Reading a nanobody interface with a phage protein, change by change

The target is a phage protein from Desulfallaceae, possibly a single domain of it: MAVVTLDRERNFQVTGETIERINDKYGSLEIAVQELKKLNIHAFITVVWALLAEDDPDLTFEGVARLLYARPDIMKQVDEAIVQAFSETNIVEE

The starting binder is a 126-residue nanobody: QVQLVESGGGPVEAGGSLRLSCAASGRTSFPSSLAWFRQAPGKEREFLSVLDFVLRRTSIADSVKGRFTMSRDPAKITVYLQMNGLKPEDTAVYYCAAERSLLTSGSPPPENYKDWGQGTQVTVSS

The predicted pose of the binder on its target:
């Protein structure tokens, strides 16, 4: 579990809903990651939104976009949290 | 910045095996990937394998496919390179390298790897 402070402390974690949200928007985690590496802002918002599914299941894609646009100063920490959430040794099986 | 420490190199007879390890240490988060390279005397640095921590996938260079395999320790940021059927032409310094971030990955290899270990020598005798 990785933590980033946006409007409050937000917990990034990989769940079955995380994978479903990414698949719905991009077809696969692999495609979404390829788009992140191209600095695609829509992919970045999608992955953060998906990682926040457990933290706040009612948060919309547009709500995440607003949180991120309000905090352009922490994009490095958000990137690190994305990597940390997916890299943890405990595999989320949902 | 990720600090990388390679180990497991040394002399080995042709046909033998070695297992290299690379430990990522320090207070930093997981890298997005860890890769193995090697450089023989008078040659350019050669990509061997990469483990992508986000996608949880490995890729192995065609030149060593079937002989080398890459794996990770499930409990820590450590990757291994298992080298079987070693040949004199595998003699090289073997390097571990890290790609720290997804957002800075636009650079082509090897420039996308910002952190490198000091290397471990593998010497294969005939």
């Amino acid at each position: 579990m990785a933590v980033v402070t946006l409007d409050r402390e937000r917990n990034f974690q990989v769940t079955g809903e995380t994978i479903e949200r990414i698949n719905d928007k991009y077809g696969s985690l692999e495609i979404a990651v390829q788009e992140l590496k191209k600095l695609n802002i829509h992919a970045f918002i999608t992955v953060v939104w998906a990682l926040l599914a457990e933290d706040d299941p009612d948060l919309t894609f547009e709500g995440v976009a607003r949180l991120l646009y309000a905090r352009p100063d922490i994009m490095k920490q958000v990137d690190e949290a994305i990597v940390q959430a997916f890299s943890e040794t405990n595999i989320v099986e949902e | 910045q990720v600090q990388l420490v390679e180990s497991g190199g040394g002399p080995v007879e042709a046909g033998g095996s070695l297992r290299l390890s690379c430990a990522a240490s320090g207070r930093t988060s997981f890298p997005s990937s860890l890769a193995w390279f090697r450089q023989a005397p008078g040659k350019e640095r050669e990509f061997l394998s990469v483990l992508d921590f986000v996608l949880r996938r490995t890729s192995i260079a065609d030149s060593v496919k079937g002989r080398f395999t890459m794996s990770r320790d499930p409990a820590k940021i450590t990757v291994y390179l298992q080298m079987n059927g070693l040949k004199p032409e595998d003699t090289a310094v073997y390097y571990c390298a890290a790609e720290r971030s997804l957002l800075t990955s636009g650079s082509p290899p090897p420039e996308n790897y910002k952190d490198w270990g000091q290397g471990t020598q593998v010497t294969v005798s005939s």

Residues are numbered sequentially along each chain, without antibody numbering. The target site is mostly helical, with hydrophobic residues such as Leu29, Val33, Leu36, Phe44 and Val83 among charged ones such as Lys37 and Asp79. The nanobody meets it with all three binding loops, CDR1, CDR2 and CDR3. All structures and outcomes here are computed, and none has been confirmed by experiment. Each variant is compared with the baseline, the best design so far.

1. Problem: What happens with tyrosine in place of the binder's Phe30 and threonine in place of Ser101? Phe30 lies against target Gln84, Ser87 and Glu88, and Ser101 hydrogen-bonds to target Asp79. Solution: The variant scores above the starting design and becomes the baseline. Tyr30 retains a backbone hydrogen bond to Gln84 and contact with Ser87, while Thr101 rests against Asp79 without the bond. The contacts do not explain the gain, and neither change can be credited alone.

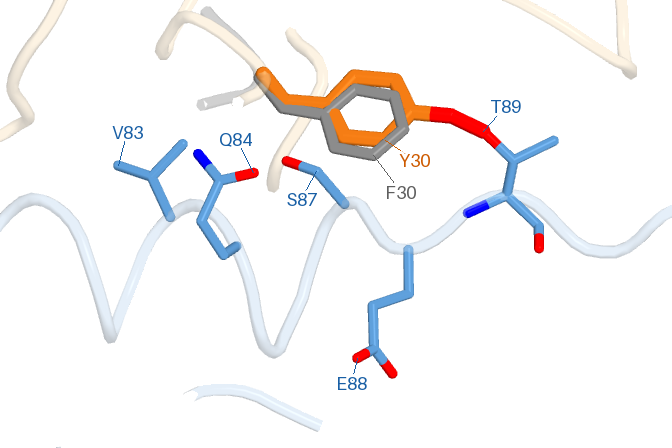
Tyrosine replacing Phe30 near target Gln84, Ser87 and Glu88, with the old side chain gray, the new one orange and target residues blue. Throughout, dashed lines are the polar contacts of just the one model drawn; the text follows the consensus of the predictions, so the two can differ.

2. Problem: The binder's Leu55, in CDR2, sits against target Leu29, Glu30 and Val33. How does methionine fare in its place? Solution: It ranks lower and is dropped. Methionine reaches the same three residues, so this largely hydrophobic patch may prefer leucine's compact, branched shape.

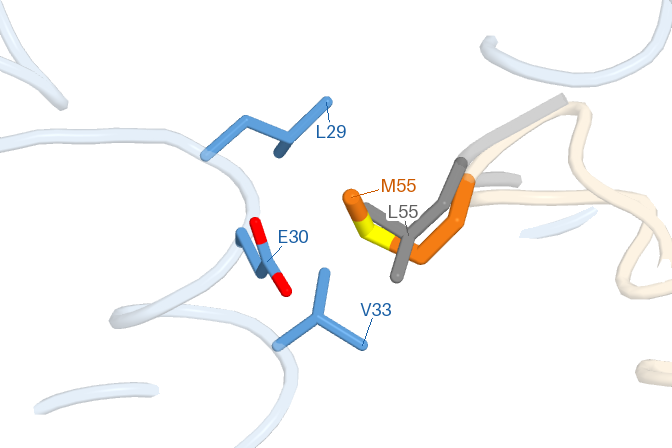
Methionine replacing Leu55 beside target Leu29, Glu30 and Val33.

3. Problem: What about serine in place of the binder's Pro31, which only grazes target Val83 and Ser87? Solution: The change is predicted to be harmful. Serine is just as peripheral, but binder Tyr30 trades its bond to target Gln84 for one to Glu88, and binder Arg56 and Thr104 each lose a hydrogen bond. Proline's rigid ring may hold CDR1 in shape.

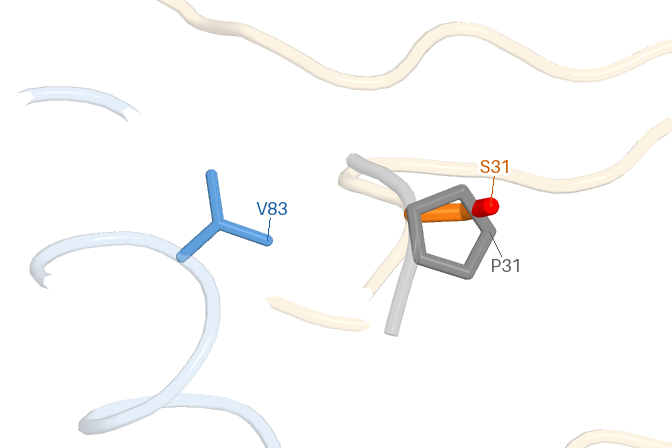
Serine replacing Pro31 near target Val83.

4. Problem: The binder's Ser32 brushes target Val83. What does tryptophan do in its place? Solution: The modelled interaction gets weaker. Tryptophan contacts target Val33, Leu36 and Val83 and hydrogen-bonds to Asp79, but the nanobody shifts, and its Tyr30 and Leu102 lose their backbone bonds to the target. The large ring probably makes room by displacing useful contacts.

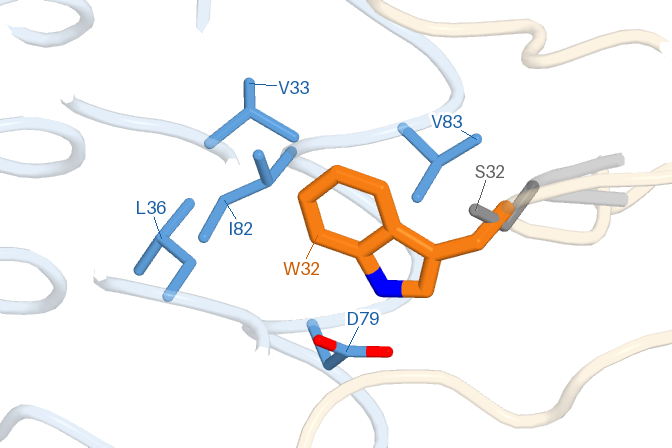
Tryptophan replacing Ser32 among target Val33, Leu36, Asp79, Ile82 and Val83.

5. Problem: What follows from isoleucine in place of both Pro31 and Val54 of the binder? Pro31 lies at the edge of the interface, and Val54 rests on target Val83 and Phe86. Solution: The variant scores far below the baseline, with no reliable binding arrangement predicted. A loosened CDR1 or crowding at position 54 could be responsible; the pair cannot be separated.

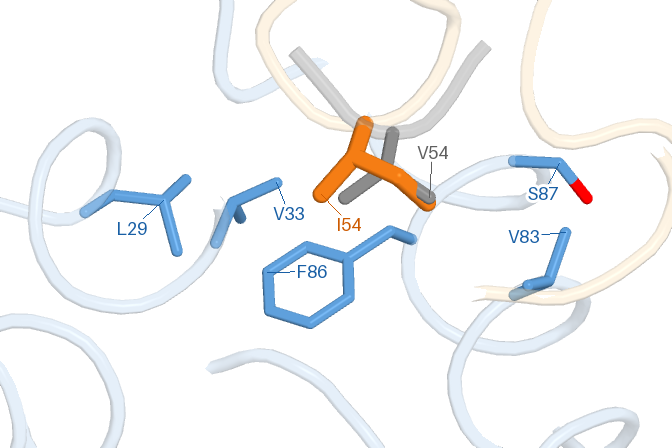
Isoleucine replacing Val54 near target Val83 and Phe86.

6. Problem: The binder's Leu102, in CDR3, nestles against target Leu36, Ile82 and Val83, and its backbone bonds to Asp79. How does methionine compare? Solution: It is predicted to bind worse. Methionine keeps those contacts and adds target Val33, while binder Thr104 loses its bond to the backbone of target Lys37. The longer, more flexible chain may fit this hydrophobic hollow less neatly.

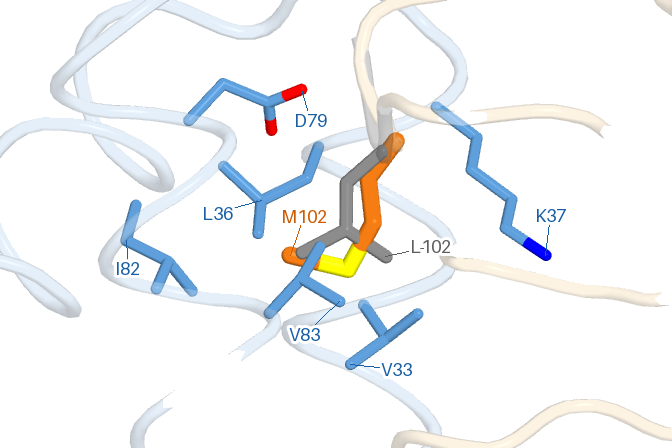
Methionine replacing Leu102 among target Val33, Leu36, Ile82 and Val83.

7. Problem: What is the effect of isoleucine in place of the binder's Thr101, which leans on target Asp79? Solution: The variant ranks lower. Isoleucine also reaches target Lys76, but binder Leu102 slips off target Ile82 and binder Thr104 loses its hydrogen bond. A larger, wholly nonpolar side chain probably suits these charged surroundings poorly.

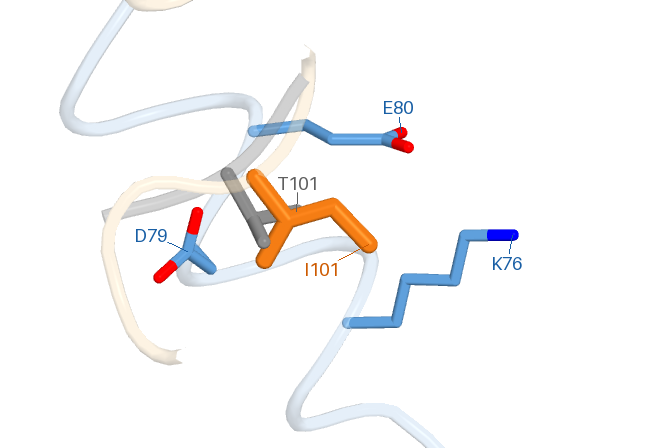
Isoleucine replacing Thr101 beside target Lys76, Asp79 and Glu80.

8. Problem: The binder's Glu99 pairs with target Lys37 in the starting design but has no consistent contact in the baseline. What happens with alanine in its place? Solution: The variant ranks far lower, and its position on the target is uncertain. Baseline contacts do not explain this, though glutamate may support CDR3 or pair intermittently with Lys37.

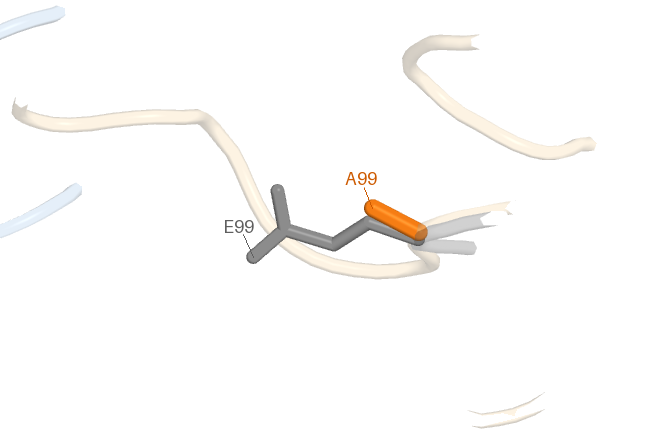
Alanine replacing Glu99, overlaid on the baseline pose, with no target residue close enough to draw.

9. Problem: How does tyrosine fare in place of the binder's Leu55, against target Leu29, Glu30 and Val33? Solution: It scores far below the baseline and yields no dependable complex. Taken with the methionine result, this suggests a patch selective for shape, with little room for an aromatic ring.

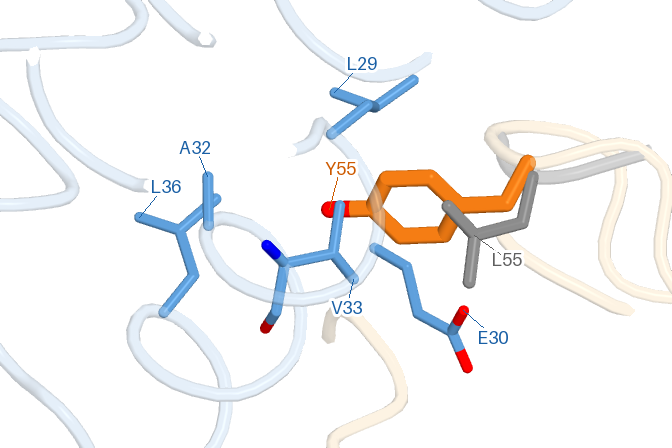
Tyrosine replacing Leu55, overlaid on the baseline pose, near target Leu29, Glu30 and Val33.

10. Problem: The binder's Arg100 forms a salt bridge with target Glu80 but also lies near the similarly charged Lys76. What does proline do in its place? Solution: It is predicted to be very harmful, leaving the docking unresolved. Proline removes attraction and repulsion alike, and its ring may distort the CDR3 backbone.

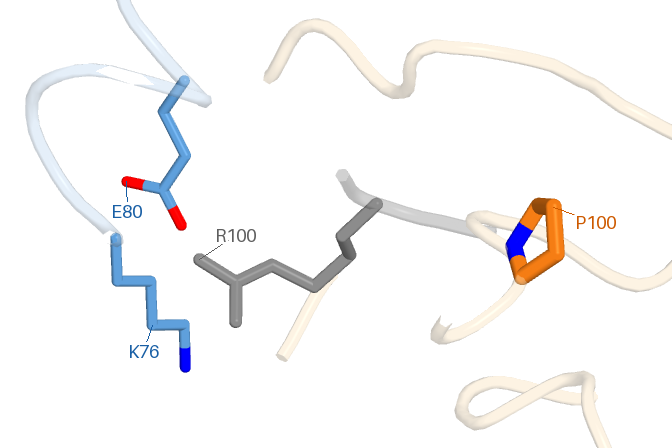
Proline replacing Arg100, overlaid on the baseline pose, near target Lys76 and Glu80.

11. Problem: What about threonine in place of the binder's Leu102, which contacts target Leu36, Ile82, Val83 and Asp79? Solution: The modelled interaction gets much weaker, and no trustworthy pose emerges. Threonine is probably too short and polar for the hollow. Since methionine also falls short, both shape and hydrophobicity seem to matter.

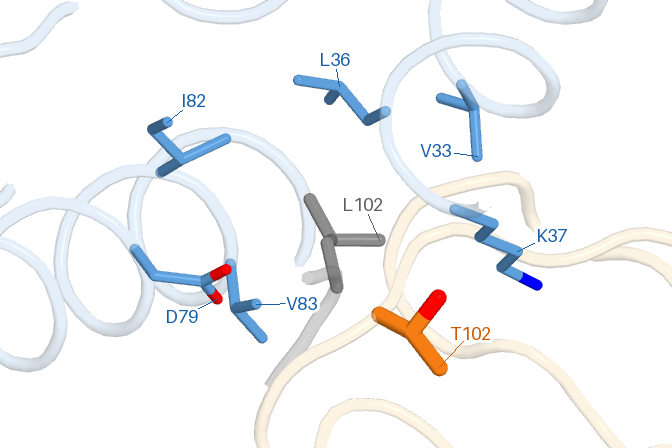
Threonine replacing Leu102, overlaid on the baseline pose, near target Leu36, Ile82 and Val83.

12. Problem: The binder's Lys114, late in CDR3, makes no lasting contact with the target. What follows from aspartate in its place? Solution: The variant ranks higher and becomes the baseline. Aspartate makes no steady contact either, but target Lys37 gains a backbone bond with binder Gly106 and loses its salt bridge with binder Asp52. The effect is presumably indirect, perhaps through the loop's shape.

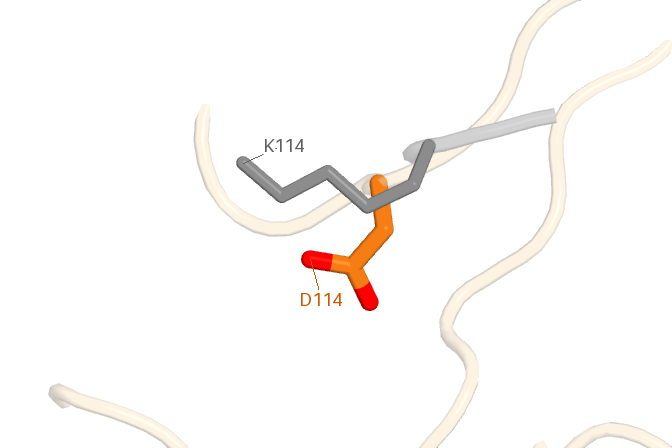
Aspartate replacing Lys114, with no target residue close enough to draw.

13. Problem: What is the effect of isoleucine in place of the binder's Ser105, which skims target Lys37 and Leu39? Solution: The change is predicted to be harmless but no help, so the baseline stands. Isoleucine touches the same residues just as lightly, probably leaving its extra hydrophobic surface unused.

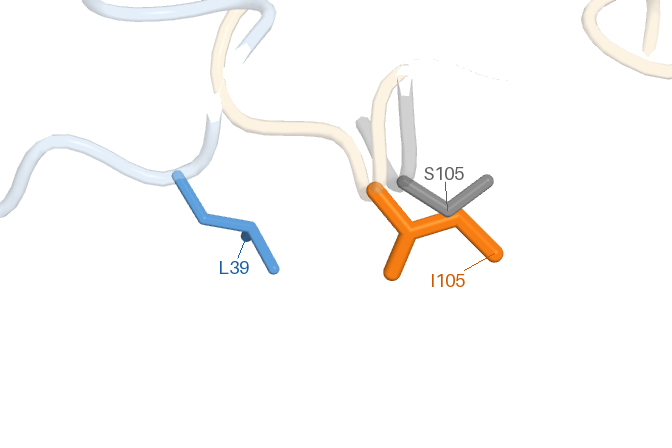
Isoleucine replacing Ser105 near target Leu39.

14. Problem: What happens with asparagine in place of the binder's Ser29 and phenylalanine in place of Leu103? Ser29 contacts target Gln84, while Leu103 lies on target Leu36, Leu39 and Phe44 and bonds through its backbone to Asp79. Solution: The variant scores about level with the baseline and is not kept. Phenylalanine retains those contacts and adds target Asn40 and Ile41, while asparagine eases away from Gln84. The ring seems to fit, though opposing effects could be cancelling.

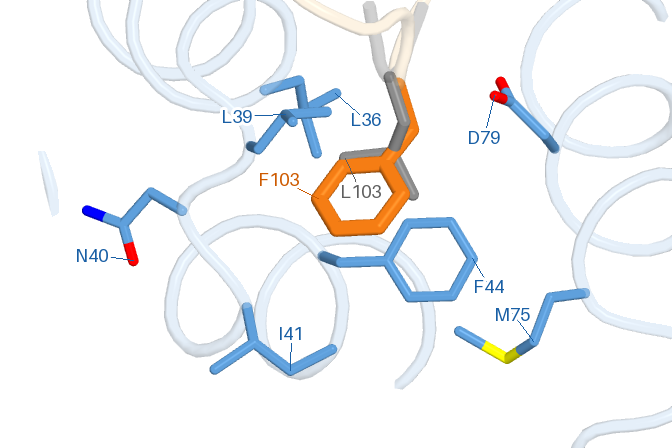
Phenylalanine replacing Leu103 among target Leu36, Leu39, Asn40, Ile41 and Phe44.

15. Problem: How does the binder fare with valine in place of Leu55 and proline in place of Thr101? Leu55 covers target Leu29, Glu30 and Val33, and Thr101 touches target Asp79. Solution: It is predicted to bind far worse. Both new residues keep those partners, although binder Leu103 loses contact with target Leu36. Valine may underfill its patch, or proline may strain CDR3.

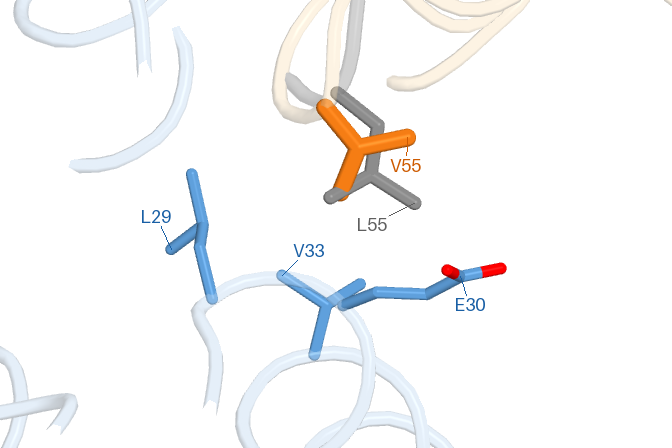
Valine replacing Leu55 beside target Leu29, Glu30 and Val33.

16. Problem: The binder's Thr104 hydrogen-bonds to the backbone of target Lys37. What does glycine do in its place? Solution: The modelled interaction gets stronger, and the change is kept. Gly104 bonds backbone to backbone with target Leu36. Target Lys37 regains its salt bridge with binder Asp52 while losing binder Glu99 and Gly106 as partners. Glycine's small size and flexibility probably let the loop settle against the helix end.

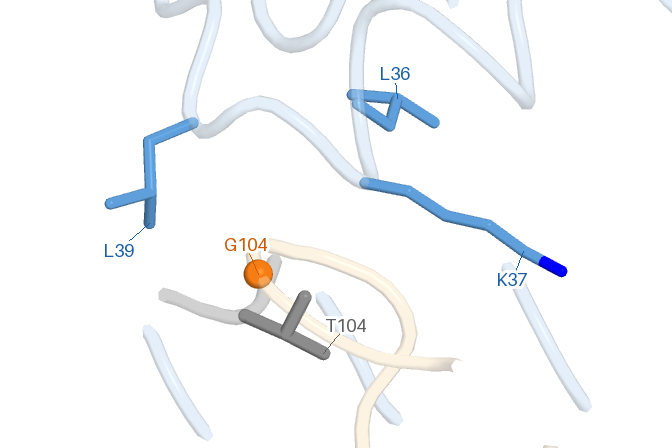
Glycine replacing Thr104 near target Leu36, Lys37 and Leu39.

The best design overall carries Tyr30, Thr101, Gly104 and Asp114, and ranks far above the start with a confidently predicted interface: QVQLVESGGGPVEAGGSLRLSCAASGRTSYPSSLAWFRQAPGKEREFLSVLDFVLRRTSIADSVKGRFTMSRDPAKITVYLQMNGLKPEDTAVYYCAAERTLLGSGSPPPENYDDWGQGTQVTVSS

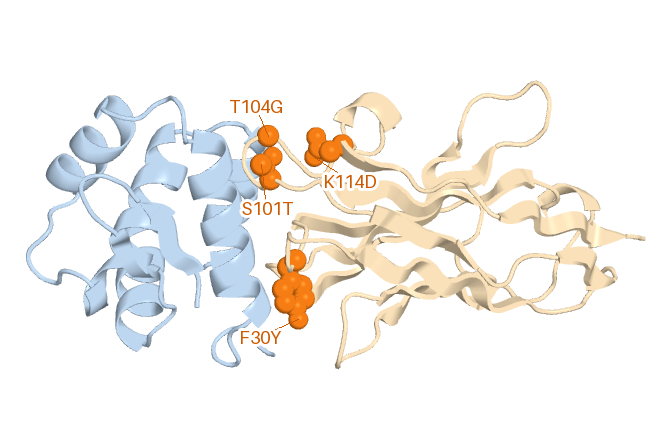
The whole final complex, with the target pale blue, the binder pale orange and the side chains that differ from the start as orange spheres.

The predictions favor a binder with well-fitted hydrophobic side chains: leucine at 55 on target Leu29 and Val33, valine at 54 on Val83 and Phe86, leucine at 102 on Leu36 and Val83, and leucine, or possibly phenylalanine, at 103 on Leu39 and Phe44. Around them, binder Tyr30 bonds through its backbone to target Gln84, Leu102 and Leu103 to Asp79, and Gly104 to Leu36. Binder Asp52 pairs with target Lys37, and Arg56 bonds to the target backbone around Phe86.

They also favor keeping the binder's Pro31, Glu99 and Arg100, with threonine at 101 and aspartate at 114, even where direct contact is slight. They disfavor a bulky ring at 32 or 55, methionine for leucine at 55 or 102, a small polar residue at 102, isoleucine at 101 and proline at 100. On this target, fit appears to count for more than reaching extra residues.